Biochemist: The target is a DUF2007 domain-containing protein from Alistipes: MQDEKMAVLAEYNTITEAEISKSMLDSAGIWSTIHNEYMSSIYPIGTMPARLIVREEDLEKARTLLQHR

The starting antibody Fv, with VH and VL each numbered sequentially, is: VH: QVQLVQSGAEVKKPGSSVKVSCKASGYNFEINQLSWVRQAPGQGLEYLGYILAILDITNYNEKFKGRVTITADKSTSTAYMELSSLRSEDTAVYYCARGLNSYLPNPPPPVWGQGTMVTVSS VL: DVVMTQSPLSLPVTLGQPASISCRSSQSLVGLDGNNYLNWFQQRPGQSPRRLIYKADNRDSGVPDRFSGSGSGTDFTLKISRVEAEDVGVYYCMQDRSSDYTFGQGTKLEIK

In silico complex, binder last:
């Protein structure tokens, strides 16, 4: 299944930064999700590292979109 | 306000092509996915594909790959759907739609064009 | 391809009575984020489609609260608590879990 292969598109210092990029992908119709669970107990709220995850098949399209802005 | 206005009805012969336009206004056309969906008379909805105009990124339903081409003109905020090698079963109303997917946390409701009837007959 | 199967395909209902429409997908519609990527559309006679429900159970703005969605994974339901005359039309489920969006066959709701 294409949806089973995932890739890390980018890492951000805050969830807010990741949400901005995710919003661009959502509007473009490229599915993504934000993962940040592995560090939740150590960091202050709003400073946790966040990974923006896309399907592997969409990785290059997503990179191009985010770089073009 | 968001608006999608489509070109008028078409009557075509089998084997020919049709190109339907969809002019967008009221939003940033370049960075928002625009999709095409068709509906044969008395039948259900069928997704054809989308375009993201800023980079000409397209996705096509595999059923139509090779026959459908979706393009955009950023300067006029207009998308086009061209279907080639027409058959009688391609007779349908063709819709464009902005915001068909639900990926945003609070997705605004999709906006649809008024539909373009394409009739394929000999 | 994710196949979407609706039942019933025809649904005659008495005004004021509840209605229920089922949609089943050939694959799970749950994303890694836990959302169910299943949407419900209404198409009134002669009109373009209109989304009612997104992500299984969220009503779009302007949609009456008599419409509700439920379900997860592969099995989903649209319910209308009290059918009104304006509810006549065809209802479609649609998945956007994949980039190749697919619709169910449609359920035609009619007033008896």
């Amino acid at each position: 299944m294409q949806d089973e292969k995932m890739a890390v598109l980018a890492e951000y210092n805050t969830i807010t930064e990741a949400e901005i990029s995710k919003s661009m992908l959502d509007s473009a119709g490229i599915w993504s999700t934000i993962h940040n669970e592995y560090m939740s107990s150590i960091y202050p709220i709003g400073t946790m590292p966040a990974r923006l995850i896309v399907r592997e098949e969409d990785l290059e399209k997503a990179r191009t979109l985010l770089q073009h802005r | 306000q968001v608006q999608l206005v489509q070109s008028g009805a078409e009557v075509k012969k089998p084997g020919s092509s049709v190109k339907v336009s969809c002019k967008a206004s009221g939003y940033n056309f370049e960075i928002n996915q625009l999709s095409w969906v068709r509906q044969a008379p008395g039948q259900g909805l069928e997704y054809l594909g989308y375009i993201l105009a800023i980079l000409d990124i397209t996705n096509y339903n595999e059923k139509f790959k090779g026959r459908v081409t979706i393009t955009a003109d950023k300067s006029t905020s207009t998308a086009y759907m061209e279907l080639s090698s027409l058959r009688s079963e391609d007779t349908a109303v063709y819709y464009c739609a902005r915001g068909l997917n639900s990926y945003l946390p609070n997705p605004p409701p999709p906006v649809w064009g008024q539909g373009t009837m394409v009739t394929v007959s000999s | 391809d994710v196949v979407m199967t609706q039942s019933p395909l025809s649904l005659p209902v008495t005004l004021g009575q509840p209605a229920s429409i089922s949609c089943r997908s050939s694959q799970s519609l749950v994303g890694l984020d836990g959302n169910n990527y299943l949407n419900w559309f209404q198409q009134r006679p002669g009109q373009s489609p209109r989304r009612l429900i997104y992500k299984a159970d969220n009503r779009d703005s302007g949609v009456p609260d008599r419409f509700s969605g439920s379900g997860s994974g592969t099995d989903f339901t649209l319910k209308i608590s009290r059918v009104e005359a304006e509810d006549v039309g065809v209802y479609y489920c649609m998945q956007d879990r994949s980039s190749d969006y697919t619709f169910g066959q449609g359920t035609k709701l009619e007033i008896k």

Structural biologist: Every structure and effect here is a computed prediction, with no laboratory measurement behind it.

Biochemist: Which way does affinity for the target move with VL D33A?

Structural biologist: Downward, by prediction. Alanine removes a negative charge from CDR-L1, but the starting antibody cannot be placed reliably on the target, so no contact explains the drop. The start remains the current lead.

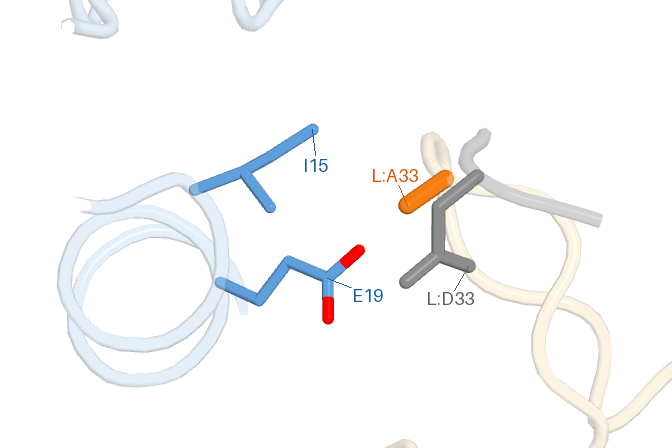
VL D33A near target Ile15 and Glu19, with the old binder overlaid on the new pose, the old side chain gray, the new one orange and target residues blue. Dashes in these pictures mark polar contacts in a single prediction; the discussion ignores those that don't recur across predictions.

Biochemist: Should VL D33R go into the affinity-maturation round?

Structural biologist: No; it is predicted to undermine binding. This reverses the charge, and the binding mode stays uncertain. With alanine also worse, aspartate may contribute something here.

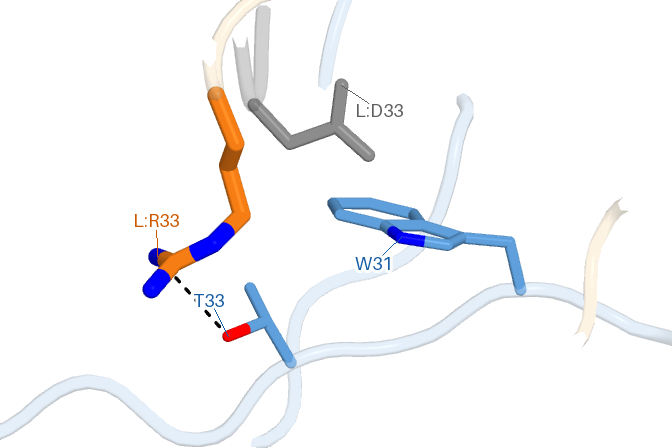
VL D33R near target Trp31 and Thr33, with the old binder overlaid on the new pose.

Biochemist: Predict how VL S98H shifts affinity.

Structural biologist: Downward; affinity is expected to drop. A bulkier ring replaces a small hydroxyl side chain in CDR-L3. Neither version docks convincingly, leaving the cause open.

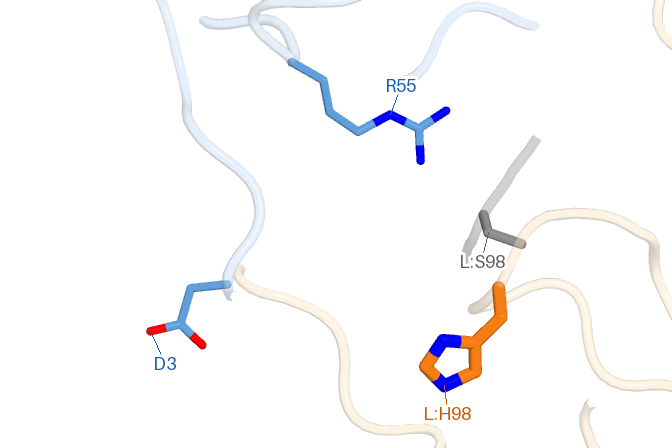
VL S98H with target Asp3 and Arg55.

Biochemist: Where does affinity go with VH L104S?

Structural biologist: Sharply upward in the prediction, making this variant the current lead. The previously uncertain complex now has a defined arrangement, with VH Ser104 in CDR-H3 against target Asp26. A small polar side chain plausibly suits that acidic neighbor better than a bulky hydrocarbon.

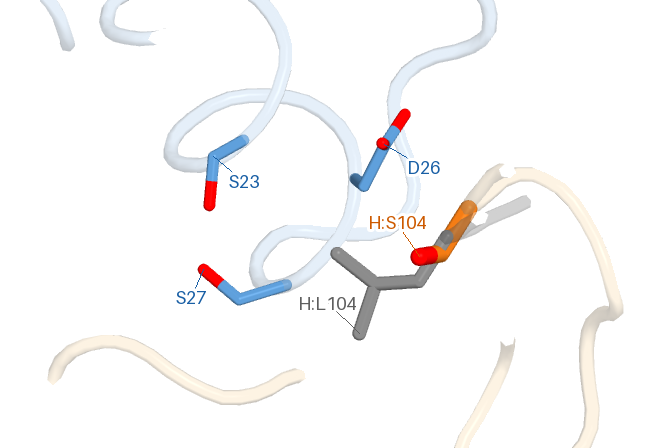
VH L104S with target Ser23, Asp26 and Ser27.

Biochemist: Does VH L55N belong in the maturation round?

Structural biologist: No; modelled binding weakens. In CDR-H2, VH Leu55 rests on target Thr64 and Leu65. Asparagine keeps Thr64 and gains packing and a hydrogen bond with target His68, but leaves Leu65. The polar gain apparently fails to repay the lost hydrophobic contact.

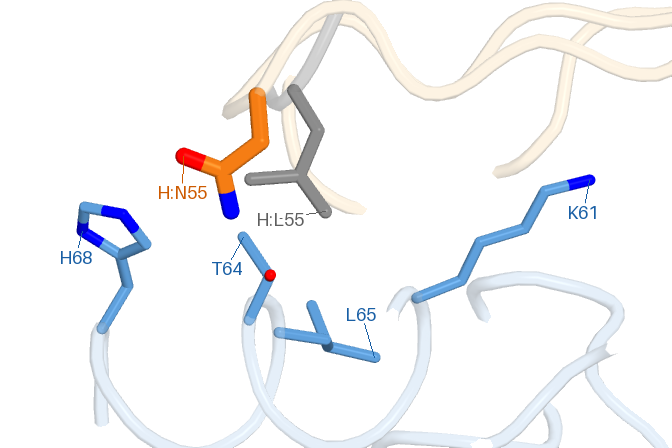
VH L55N with target Lys61, Thr64, Leu65 and His68.

Biochemist: What shift do you predict for VH L52Y + VL R97N?

Structural biologist: A steep fall in computed affinity. In the current lead, VH Leu52 in CDR-H2 covers target Ala28. VL Arg97 in CDR-L3 makes a salt bridge with target Glu4 and a backbone hydrogen bond to target Arg55. The variant has no dependable placement. Crowding by tyrosine or loss of the charge pair could be responsible.

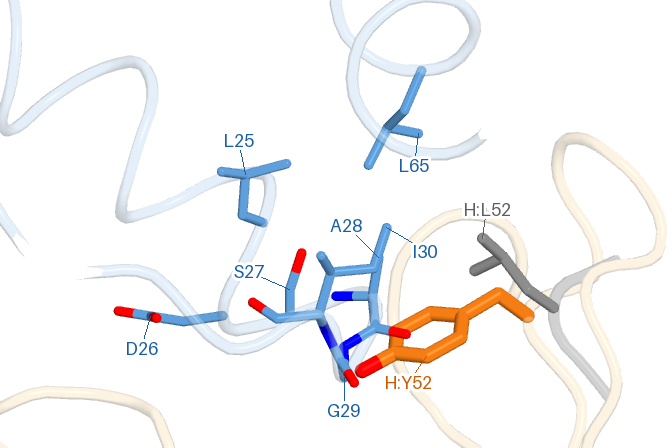
VH L52Y near target Ala28, Gly29 and Leu65, with the variant overlaid on the earlier design's pose.

Biochemist: Which direction does affinity take with VH Y103W + VL R97L?

Structural biologist: Far downward, as modelled. VH Tyr103 in CDR-H3 lies across target Asp26, Gly29, Ile30 and Trp31, where tryptophan may be too large. Leucine at VL 97 cannot form the salt bridge to target Glu4. Docking again becomes uncertain. Both variants lacking VL Arg97 fare badly, though neither isolates its role.

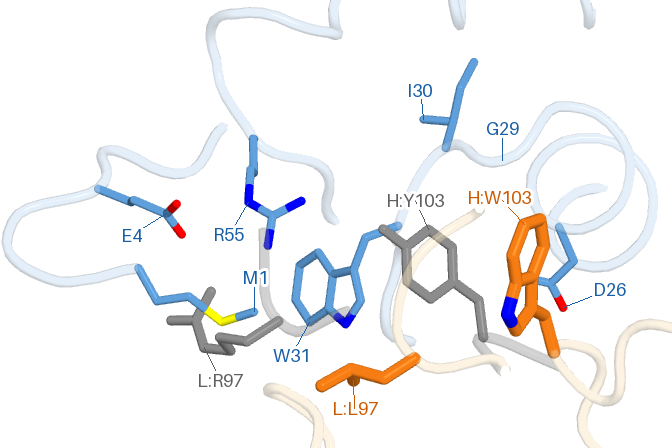
VH Y103W + VL R97L with target Glu4, Asp26, Gly29, Ile30, Trp31 and Arg55.

Biochemist: Should VL Y37F be included?

Structural biologist: No; it is expected to weaken binding greatly. VL Tyr37 in CDR-L1 both packs against target Trp31 and hydrogen-bonds to it. Phenylalanine preserves the packing but lacks the hydroxyl, suggesting that the hydrogen bond matters a great deal.

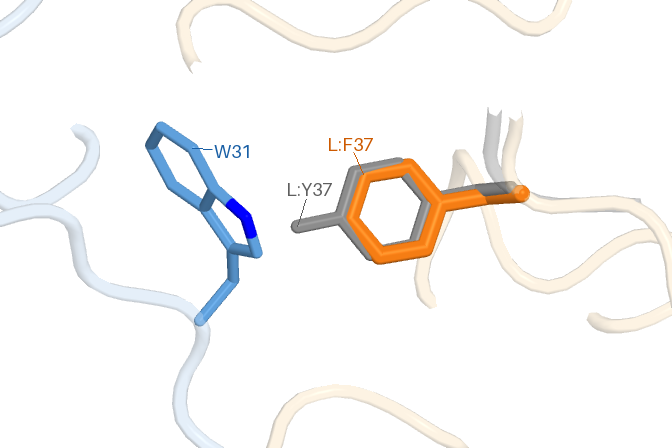
VL Y37F with target Trp31.

Biochemist: Predict the direction for VL D33Y.

Structural biologist: Downward, with a large computed loss. In the current lead, VL Asp33 sits against target Trp31; with tyrosine, the antibody has no clear placement. Alanine, arginine and tyrosine all do worse, so bulk alone is an unlikely explanation. The loop may need aspartate's particular shape or charge.

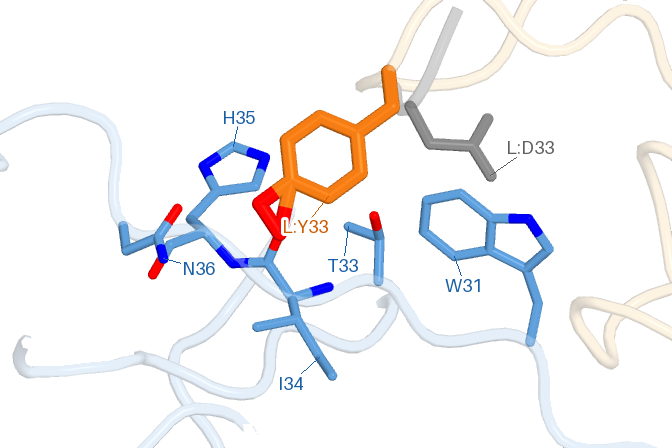
VL D33Y with target Trp31, Thr33, Ile34, His35 and Asn36.

Biochemist: How does affinity move with VH I31L?

Structural biologist: Upward in the prediction, and this becomes the current lead. VH Ile31 in CDR-H1 makes a backbone hydrogen bond to target Ser27, whereas leucine just brushes target Met24, Ser27, Ala28 and Leu65. Moving the branch away from the backbone may improve the fit, but such faint contacts do not clearly explain the gain.

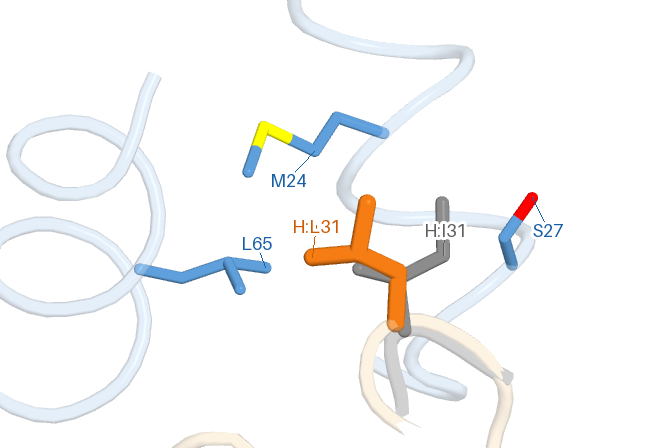
VH I31L with target Met24, Ser27 and Leu65.

Biochemist: Would you take VH N32Q into maturation?

Structural biologist: No; predicted binding declines. This CDR-H1 position only grazes target Ser27 with either amide, although glutamine is a methylene longer. VH Leu52 even gains contact with target Leu65, so the contacts leave the decline unexplained.

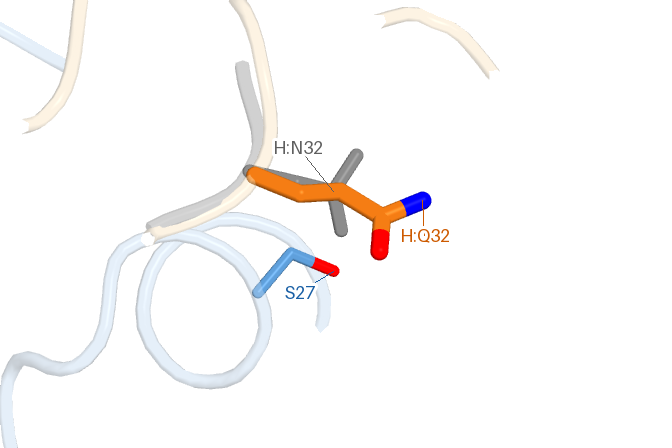
VH N32Q with target Ser27.

Biochemist: What is your forecast for VH Q33R?

Structural biologist: Neither direction; expected affinity is about the same. VH Gln33 in CDR-H1 shares a backbone-to-backbone hydrogen bond with target Ser27 and lies against target Ala28 and Gly29. Arginine keeps all that and adds hydrogen bonds to the latter residues' backbone. The cost of desolvating its charge may offset them. Glutamine stays.

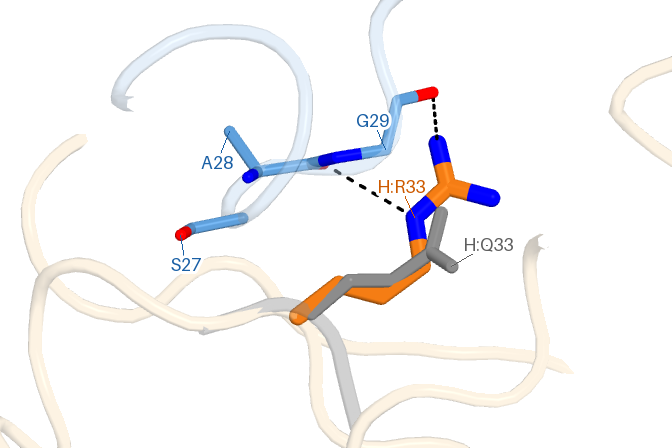
VH Q33R with target Ser27, Ala28 and Gly29.

Biochemist: Which way does VH N32H + VH N101S move affinity?

Structural biologist: Strongly downward, by prediction. Histidine meets target Ser27 more fully than asparagine does, while VH 101 in CDR-H3 skims target Asp26 and Gly29 before and after. Elsewhere, VH Gln33 loses its packing against target Ala28, and VH Tyr103 against target Asp26. Those indirect losses may explain the fall, but neither substitution can be singled out.

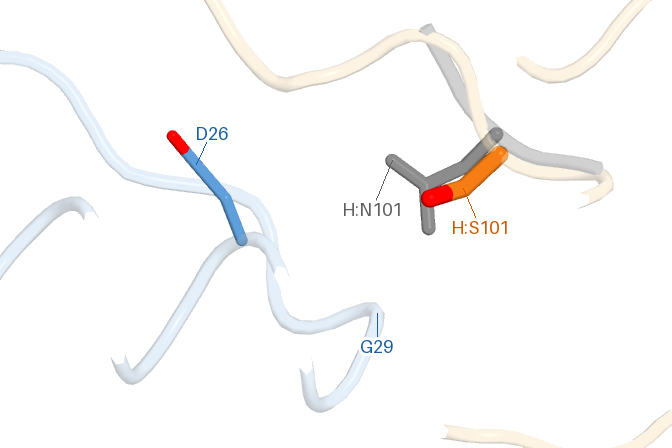
VH N101S with target Asp26 and Gly29.

Biochemist: Should VH L52I + VH N101F go forward?

Structural biologist: No; computed binding is weaker. Isoleucine retains leucine's contact with target Ala28, and phenylalanine replaces asparagine's glancing contacts with packing against target Ser27 and Gly29. VH Leu31 settles onto target Met24, and VH Gln33 gains a hydrogen bond to the target Ala28 backbone. However, VH Gln33 comes off target Gly29, and VH Tyr103 again comes off target Asp26. The new contacts may displace more useful ones.

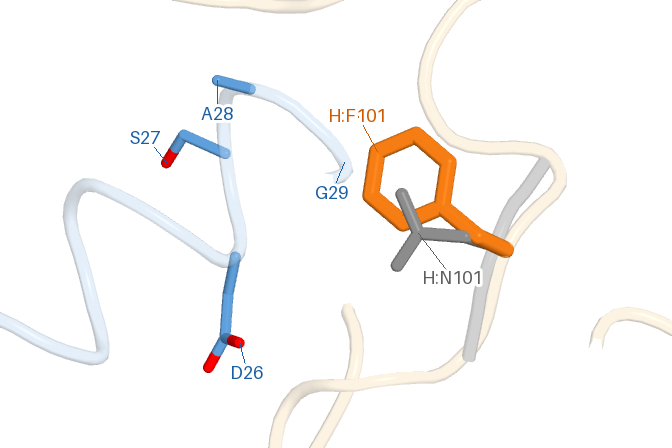
VH N101F with target Asp26, Ser27, Ala28 and Gly29.

Biochemist: Predict the effect of VL D57S.

Structural biologist: Modelled affinity is essentially unchanged. Neither aspartate nor serine at this CDR-L2 position makes a persistent target contact, which probably explains why removing the charge matters little. The current lead stands.

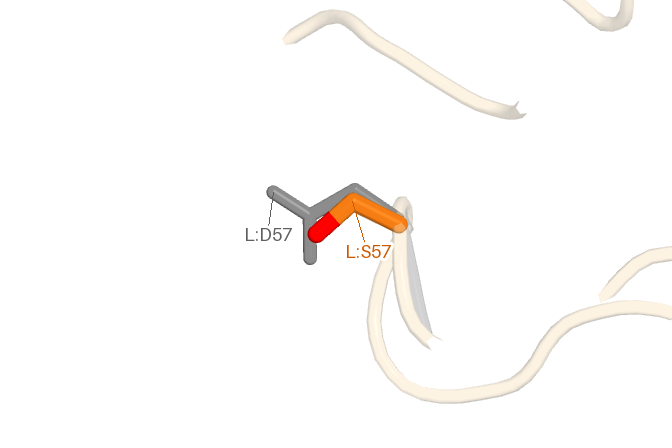
VL D57S, with no target residue close enough to draw.

Biochemist: Where does VH I54N take affinity?

Structural biologist: Far downward in the prediction. VH Ile54 in CDR-H2 leans on target His68. Asparagine gives that up and scarcely reaches target Leu65. A new backbone hydrogen bond from VH Thr58 to target Lys61 does not rescue it. As at VH 55, this helical surface seems to prefer a hydrocarbon to an amide.

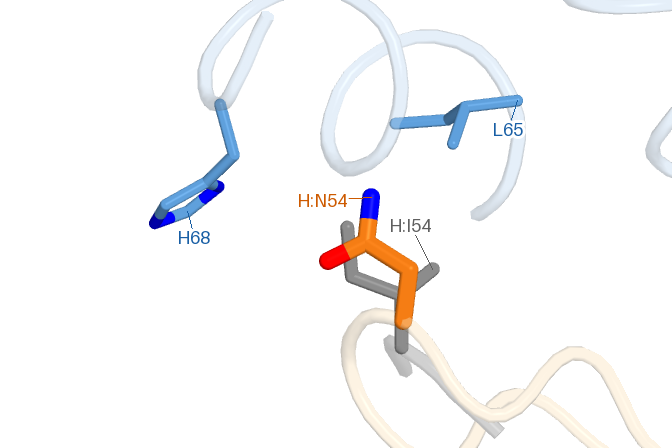
VH I54N with target Leu65 and His68.

Biochemist: Should VH I57D + VL G31L enter the maturation round?

Structural biologist: Yes; the pair is predicted to boost binding and becomes the current lead. VH Ile57 in CDR-H2 rests against target Lys61, and aspartate keeps that contact while adding a salt bridge. In CDR-L1, VL Gly31 has no lasting target contact, whereas leucine reaches target Trp31 and Arg55. Charge pairing and added packing are both plausible contributors, but their shares cannot be separated.

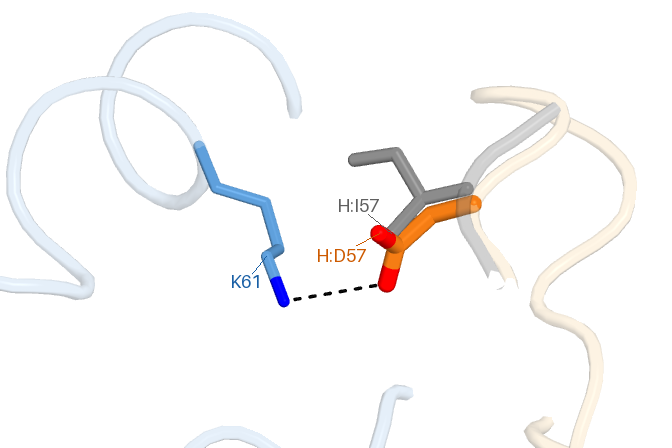
VH I57D with target Lys61.

Biochemist: On that background, what do you predict for VL D57S?

Structural biologist: Neither direction; computed affinity again stays about level. Both side chains still lack a stable partner on the target, so the position appears peripheral. VL Asp57 is retained.

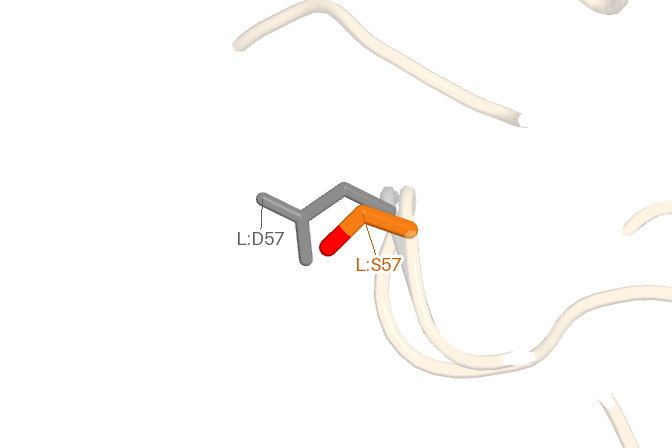
VL D57S, with no target residue within drawing range.

Biochemist: Which design ranks highest overall?

Structural biologist: The one carrying VH I31L + VH I57D + VH L104S + VL G31L. Its predicted binding is far better than the start's, and its interface is modelled with confidence. Its sequence is: VH: QVQLVQSGAEVKKPGSSVKVSCKASGYNFELNQLSWVRQAPGQGLEYLGYILAILDDTNYNEKFKGRVTITADKSTSTAYMELSSLRSEDTAVYYCARGLNSYSPNPPPPVWGQGTMVTVSS VL: DVVMTQSPLSLPVTLGQPASISCRSSQSLVLLDGNNYLNWFQQRPGQSPRRLIYKADNRDSGVPDRFSGSGSGTDFTLKISRVEAEDVGVYYCMQDRSSDYTFGQGTKLEIK

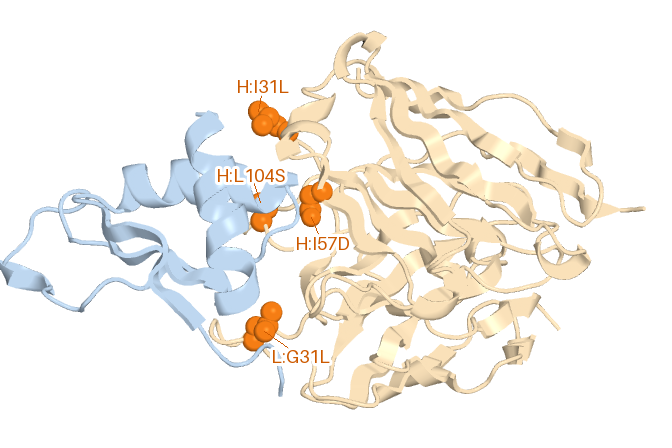
The whole final complex, with the target pale blue, the binder pale orange and side chains that differ from the start as orange spheres.

Biochemist: What does this target want from a binder?

Structural biologist: The predictions favor a close fit along target Asp26 to Trp31, where a helix runs into a loop. VH Tyr103 spreads its ring across this stretch and makes a backbone hydrogen bond to target Lys22. Small, polar VH Ser104 sits against target Asp26, whose backbone accepts a hydrogen bond from VH Asn101. VH Gln33 holds the backbone of target Ser27, a job arginine also manages, and VH Leu52 covers target Ala28. Nearby, leucine is preferred at VH 31 and asparagine at VH 32.

Along the target helix from Lys61 to His68, they favor aliphatic side chains at VH 54 and 55. An acid at VH 57 complements target Lys61, although its benefit is seen only together with VL Leu31.

Around target Trp31, they favor an enclosure of VL Leu31, Leu32, Asp33 and Tyr37, with the tyrosine hydroxyl intact. VL Arg97 supplies a positive partner for target Glu4, despite lying near the like charge of target Arg55.

They disfavor leucine at VH 104, asparagine at VH 54 or 55, phenylalanine at VL 37, and every replacement tried for VL Asp33. Paired substitutions that remove VL Arg97 or pull VH Tyr103 off target Asp26 also do worse, so an added contact should always be weighed against what its neighbors lose.